# Design review: a minibinder for an ACT domain-containing protein

The target was an ACT domain-containing protein from Coriobacteriia.

Target sequence: MIDQITVFLENKRGRIASLCRTLGDANINMAALSVADTTEYGIVRIICSDTDAAIAALDAGGYRAVKTKVMAIAVPHHPGGAADLLEKLDDLDVDIEYFYCFSTTDDLAVLALKISDPASAAEASWAIEKAGFHVFDQDEIE

Starting binder sequence: SSSAARRLEAIAPDYREMLRIAFANGVFAVLIEVENEDSPDGNPWYTFVAESLDDFEAELRRLR

Backbone model:
């Protein structure tokens, strides 16, 4: 499991760009960014090299930032690669809240996945590695 | 003229600046989800990936 930063934005005008600038001014490198926008709020999801420093910078900038544990899993970067993983997780009866791609190479894509039940995530990690996928540790992201 | 199109147009200035900063910082791609009330298949989200500002602008044009 790795740390994701989750930021909830109720007043969204100009706030997403300034959030990114706040991290840049603190010399935080973002590895991944995902944004969901609704009528009432926005959600920003960030993976970066120094989660504690990033949260401190965001807090000082007036943002509500929390840590969320997600799985980071490498899949083959070709048609069907992500589907193979998702089918395996379904076979294990693992409920995925959301997922997104946070890195690619010619050969591999790395997915971040939020598992609804943390206890299921630990057991799933073992089974997924046994099936031949690489599950990342926090040290590998930094 | 969909609800996703209107929402994306409304947030576009902030998102352009966000994307410029993110790509300048080495982010490869940004997943963007906007609420879509008009979805014919019941999916409440209009979702796309932007790997560049050009991708974002192309998505806006496609929705118009």

All structures and outcomes described here were computed, and none was measured.

## The face of the first helix and the strand beside it

M18I was predicted to impair binding severely. In the starting design, Met18 on the binder's first helix lay against the target's Ile16, Leu33 and Val35. The mutant could not be placed reliably on the target, so Met18 stayed. Isoleucine is also hydrophobic, but it is shorter and branches near the backbone, and it may have been unable to follow methionine's path into this patch.

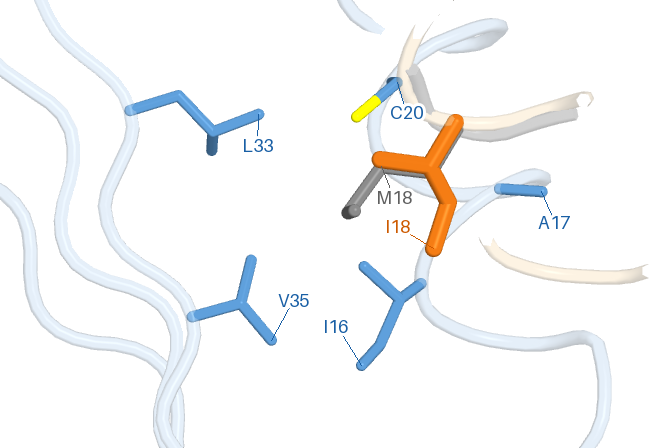
M18I, with the old side chain in gray, the new one in orange and target residues including Ile16, Leu33 and Val35 in blue. Only one of the repeated predictions is pictured each time, with dashes for its possible hydrogen bonds; the description keeps to bonds found in a majority of the models.

Once R7F was introduced, the modelled binding became tighter. The binder's Arg7 had made a salt bridge with target Asp37 and hydrogen bonds with Thr38 and Thr39, but it also sat near the positive charge of target Lys12. Phenylalanine rested against Asp37, Thr38 and Thr39, and its broad, uncharged surface probably outweighed the lost polar bonds. Binder Tyr15 also gained a hydrogen bond to Asp37 and left target Val35, while binder Ile11 lost touch with Asp37. R7F was carried forward.

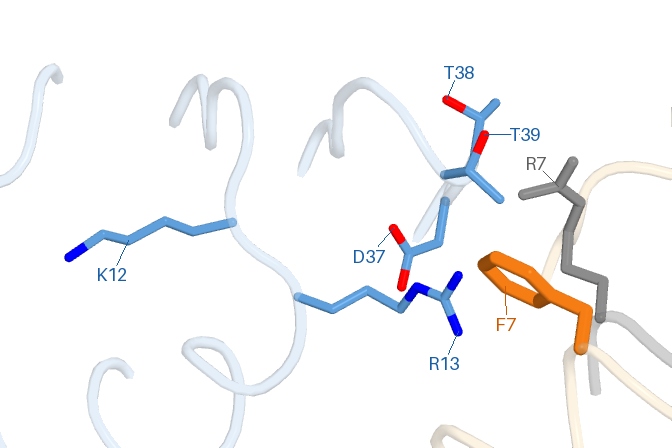
R7F beside target Lys12, Asp37, Thr38 and Thr39.

The expected consequence of V30E was greatly weakened binding. Val30, on the binder's first strand, had touched target Leu33, and the glutamate version gave no trustworthy complex. A charge beside that hydrophobic side chain was the likely difficulty, and valine was retained.

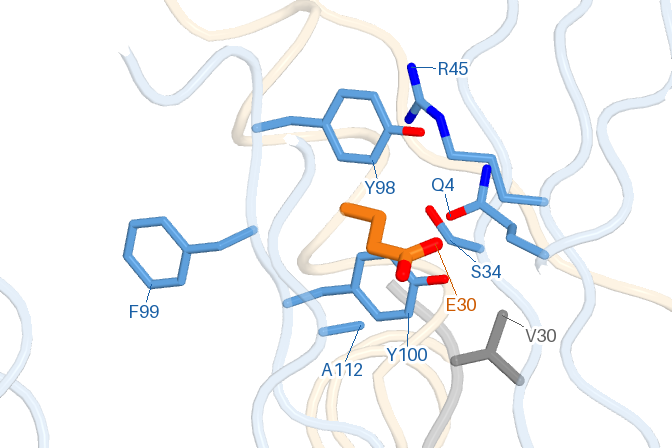
V30E laid onto the earlier design's pose, near target Ser34, Arg45 and Tyr100.

N25S moved predicted binding upward. Asn25 on the binder's first helix had only grazed the target's Ile28, Asn29 and Met30, whereas serine formed a hydrogen bond to the Met30 backbone. The shorter side chain seemed to put its polar group at a better distance. Binder Val27 also picked up contact with target Ala32, although binder Asp14 lost its hydrogen bond to the backbone of target Gly14. N25S joined R7F in the best design so far.

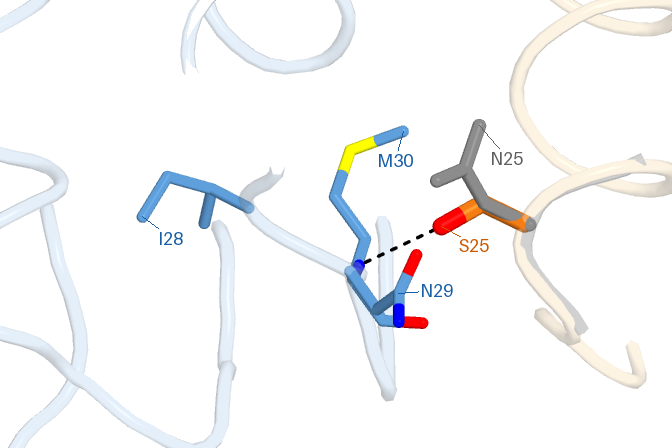
N25S beside target Ile28, Asn29 and Met30.

## The paired strands

For E35Y, binding was expected to fall sharply. The binder's Glu35 had lain against target Thr38 and hydrogen-bonded to both the backbone and side chain of Thr39. Tyrosine kept the backbone pairing with target Asp37 and touched Ala36, but gave up those loop contacts. Binder Tyr15, Leu31 and Trp45 also lost packing against target Asp37, Tyr100 and Ala36, respectively, while binder Met18 gained contact with target Cys20. The ring appeared to disturb more than its own site, and the mutation was dropped.

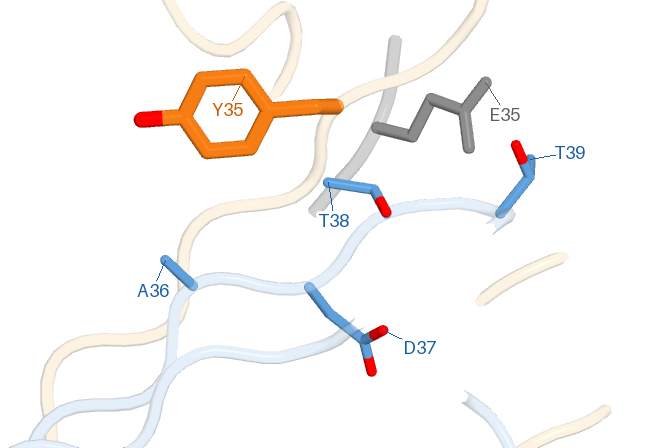
E35Y with target Ala36, Asp37, Thr38 and Thr39.

The L31Q design was set against the best design so far, and its computed binding was superior. Like leucine, glutamine at this binder position paired through its backbone with target Val35 and leaned on Tyr100. Its amide added a hydrogen bond to the backbone of target Phe99. Gaining a polar bond while preserving the packing plausibly explained the improvement, and L31Q was kept alongside R7F and N25S.

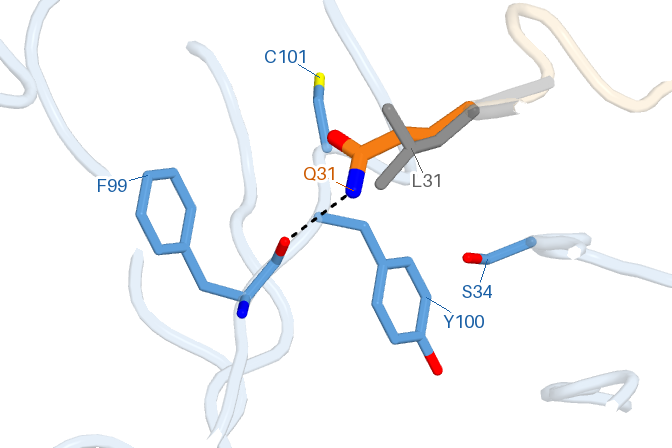
L31Q near target Phe99, Tyr100 and Cys101.

E35L was a probable impairment, according to the prediction. Leucine preserved the binder's backbone pairing with target Asp37 and its contact with Thr38, but could not make glutamate's hydrogen bond to the Thr39 backbone. Binder Asp14 regained its bond to target Gly14, evidently without making up the difference. Together with E35Y, this suggested that the polar link to Thr39 mattered, and Glu35 remained.

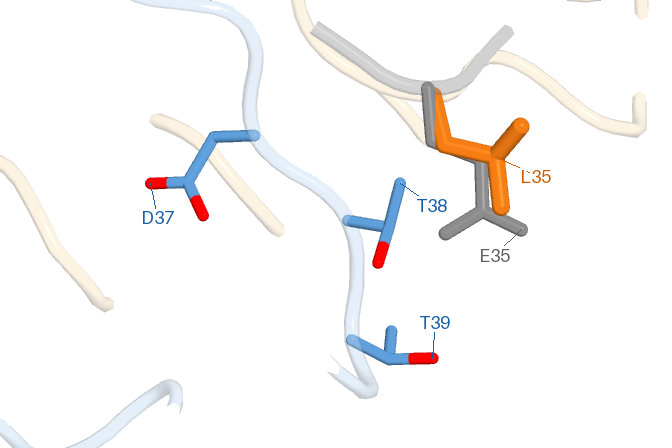
E35L alongside target Asp37, Thr38 and Thr39.

## The helix against the hydrophobic patch and the threonine loop

With M18Y in place, the design became a far weaker binder in the model. No dependable bound arrangement emerged, so the new contacts could not be read, and the mutation was discarded. A rigid aromatic ring may have been too bulky for the space among target Ile16, Leu33 and Val35. As with isoleucine, shape seemed to matter more than hydrophobic character alone.

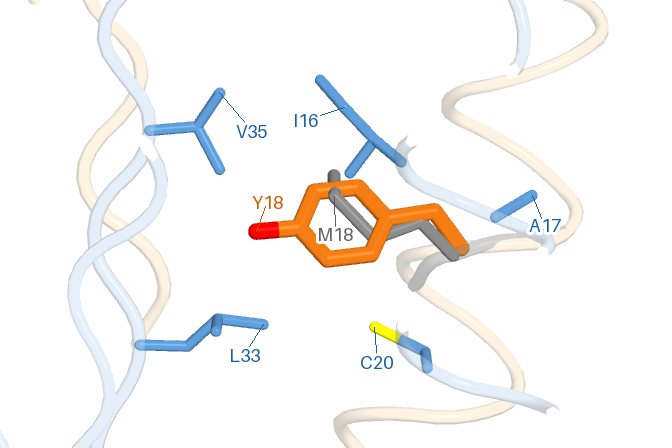
M18Y among target Ile16, Cys20, Leu33 and Val35.

F7K resulted in weakened predicted binding. Lysine hydrogen-bonded to target Thr39 but lost the ring's packing across Asp37, Thr38 and Thr39. New contacts from binder Tyr15 to target Val35 and from binder Met18 to target Cys20 apparently did not compensate. Phe7 was retained.

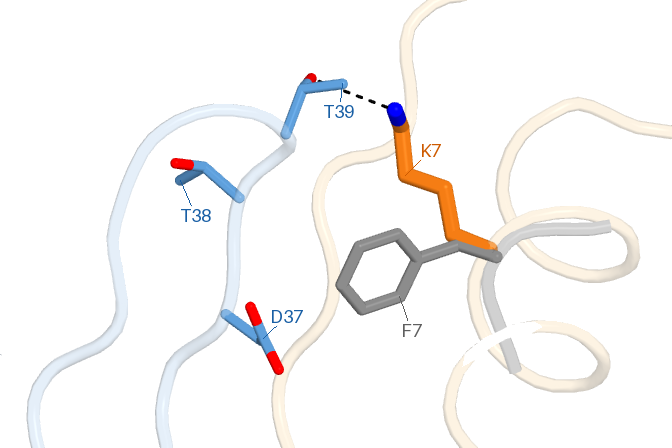
F7K next to target Asp37, Thr38 and Thr39.

F7N sent computed binding steeply downward. The short, polar asparagine only just reached target Thr39, which probably left the surface beneath the ring uncovered. Binder Ile11, Asp14 and Tyr15 recovered their starting contacts with target Asp37, Gly14 and Val35, respectively, but the mutation was not carried forward.

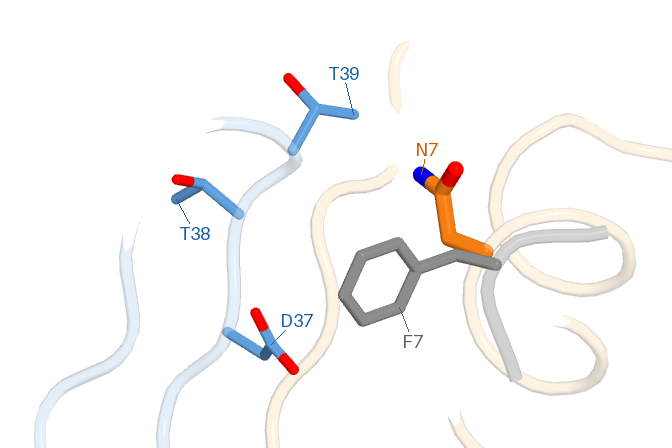
F7N with target Asp37, Thr38 and Thr39.

## The loop and the start of the first strand

For V27R, the model expected binding to fall a long way. Val27, in the binder loop between helix and strand, had rested on target Met30. With arginine, the binder's placement was uncertain. A long, charged side chain presumably suited this small hydrophobic contact poorly, and valine stayed.

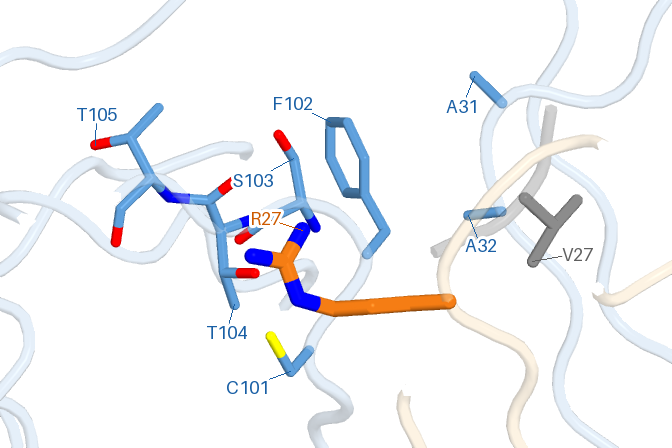
V27R laid onto the earlier design's pose, near target Ala31, Ala32, Ser103 and Thr104.

Compared with the best design so far, the V30D design was far inferior in predicted binding and was set aside. Like V30E, it yielded no reliable complex. Aspartate is close to valine in size, so the two results pointed toward charge and the loss of hydrophobic contact with target Leu33, more than toward bulk.

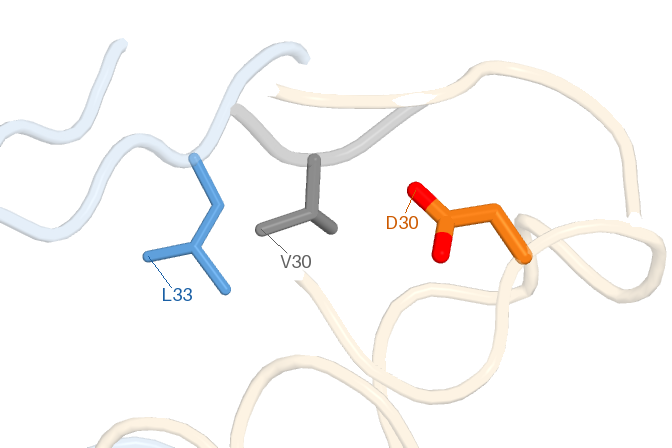
V30D laid onto the earlier design's pose, beside target Leu33.

## Along the first helix

I21E was predicted to impair binding. The binder's Ile21 had packed against Cys20 and Arg21 on the target's helix. Glutamate still touched Cys20 and exchanged the Arg21 packing for a salt bridge, while binder Asp14 lost its packing against target Ile16. The charge pair may not have repaid the cost of drawing glutamate out of water, and isoleucine was kept.

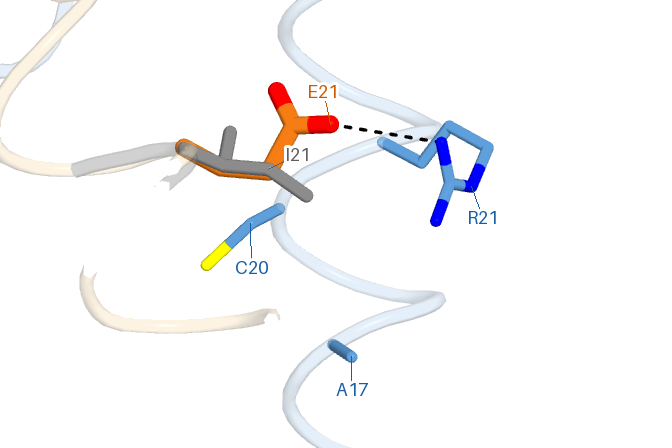
I21E facing target Ala17, Cys20 and Arg21.

Once I21T was introduced, the modelled binding became weaker. Threonine is branched like isoleucine but smaller and more polar, and it reached target Cys20 without packing against Arg21. Binder Asp14 also lost both its packing and its hydrogen bond with target Ile16. Branching alone did not seem sufficient, and the mutation was dropped.

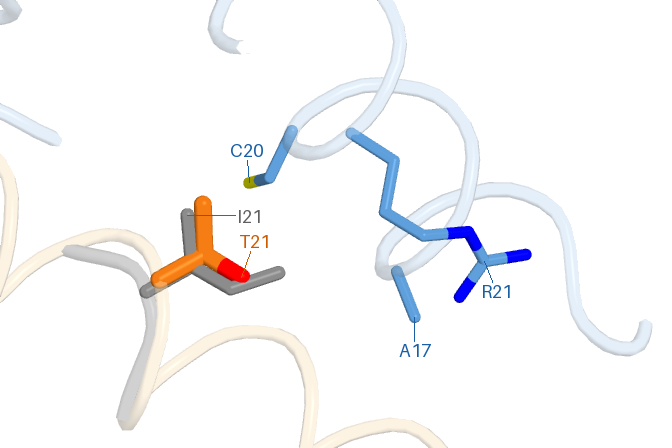
I21T beside target Ala17, Cys20 and Arg21.

The computed consequence of A22Y was severely weakened binding. The binder's Ala22 had made only glancing contact with target Met30 and Leu33, and the tyrosine design could not be positioned with confidence. Light contact apparently did not mean that there was room for a large ring. Alanine remained.

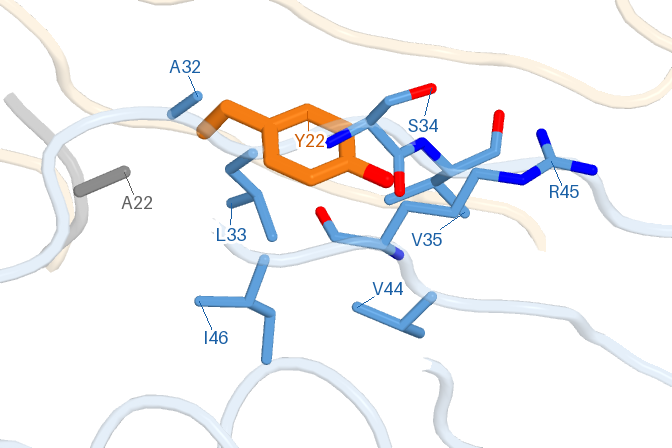
A22Y laid onto the earlier design's pose, near target Ala32, Leu33, Ser34 and Val35.

F7R, which restored the binder's starting residue, moved predicted binding downward. Arginine touched and hydrogen-bonded to target Thr39 but lacked the ring's contacts with Asp37 and Thr38, and its original salt bridge did not return. Binder Tyr15 regained contact with target Val35. The preference for phenylalanine thus held with N25S and L31Q present, and Phe7 stayed.

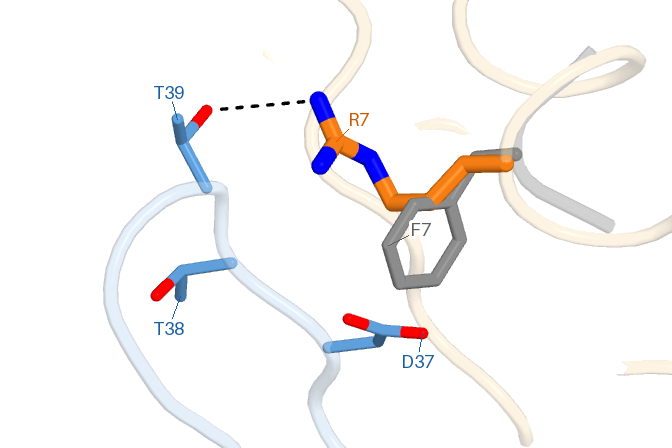
F7R alongside target Asp37, Thr38 and Thr39.

For I21Y, binding was expected to fall. Tyrosine still lay against target Cys20 and Arg21, and binder Met18 gained contact with Cys20, so the contacts did not explain the decline. Ile21 was retained.

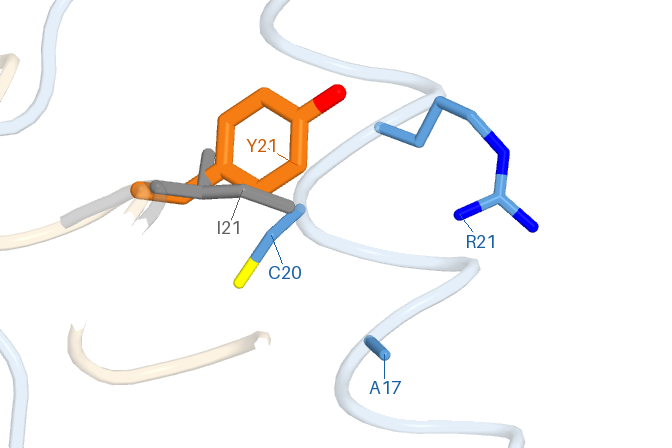
I21Y with target Ala17, Cys20 and Arg21.

The D14L design was set against the best design so far, and its modelled binding was much poorer. The binder's Asp14 had nestled against target Gly14 and Ile16 and hydrogen-bonded to the backbone of Ile16 and Ala17. These residues lay around the start of a target helix, where exposed backbone NH groups suit a carboxylate. Leucine kept only the Gly14 contact, although binder Phe7 gained one with target Arg13. Losing the helix cap was the likely cost, and Asp14 stayed.

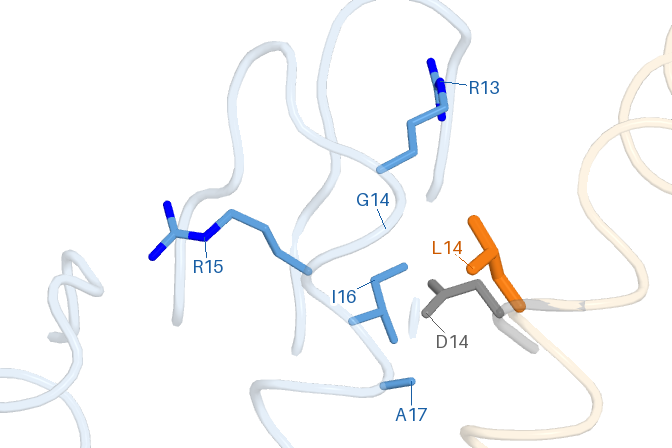
D14L near target Gly14, Arg15, Ile16 and Ala17.

## The middle of the first strand

E33M was a probable wash in predicted binding. Methionine preserved the binder's backbone hydrogen bonds with target Val35 and Asp37 and its contact with Ala36, while giving up the salt bridge to target Arg45. This suggested that strand pairing and packing mattered more here than charge. With no gain, Glu33 was left in place.

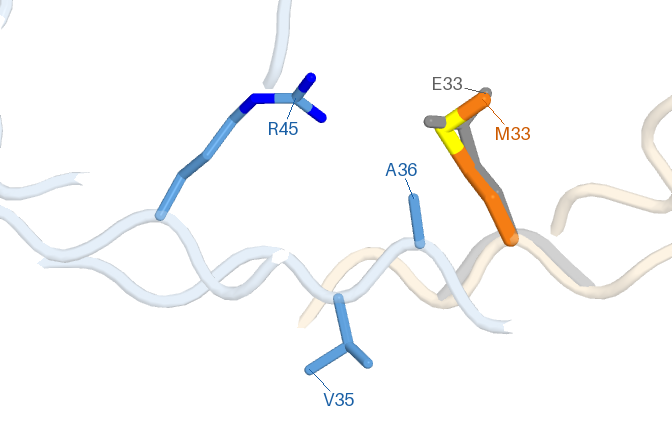
E33M beside target Val35, Ala36 and Arg45.

## The whole interface

The best design overall was R7F/N25S/L31Q. It was predicted to bind far better than the starting design, and its interface was modelled with confidence.

Final binder sequence: SSSAARFLEAIAPDYREMLRIAFASGVFAVQIEVENEDSPDGNPWYTFVAESLDDFEAELRRLR

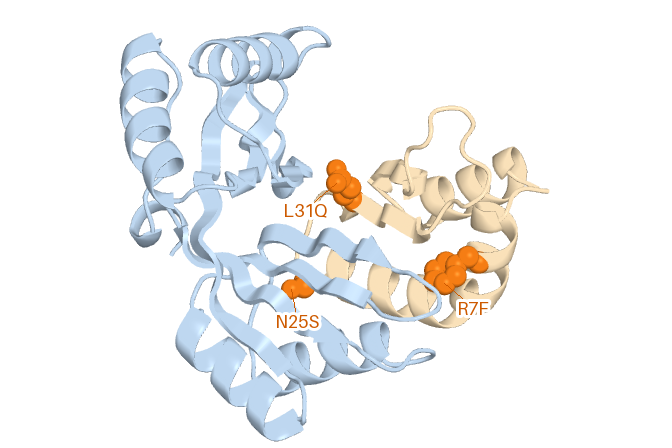
The whole final complex, with the target in pale blue, the binder in pale orange and the side chains of R7F/N25S/L31Q as orange spheres.

The predictions favored a binder that paired a strand with target Val35 and Asp37 and laid a helix over the neighboring hydrophobic patch. On that strand, they favored valine at position 30 against target Leu33, glutamine at 31 reaching the backbone of target Phe99, and glutamate at 35 bonding to target Thr39. Position 33 accepted either glutamate or methionine.

On the binder's helix, the preferred residues were an aromatic Phe7 over target Asp37 to Thr39, a flexible Met18 among target Ile16, Leu33 and Val35, and an aliphatic Ile21 against target Cys20 and Arg21. Short polar side chains did best where they met the target's backbone, with binder Asp14 capping the target helix and binder Ser25 bonding to target Met30. A small Ala22 and a hydrophobic Val27 in the following loop completed this side of the binder.

The changes to avoid, judging by the largest predicted losses, were acidic residues at binder position 30, arginine at 27, tyrosine at 18, 22 or 35, isoleucine at 18, asparagine at 7 and leucine at 14. Salt bridges offered no predicted advantage at positions 7, 21 or 33, whereas well-fitted packing and hydrogen bonds to the target's backbone were repeatedly favored.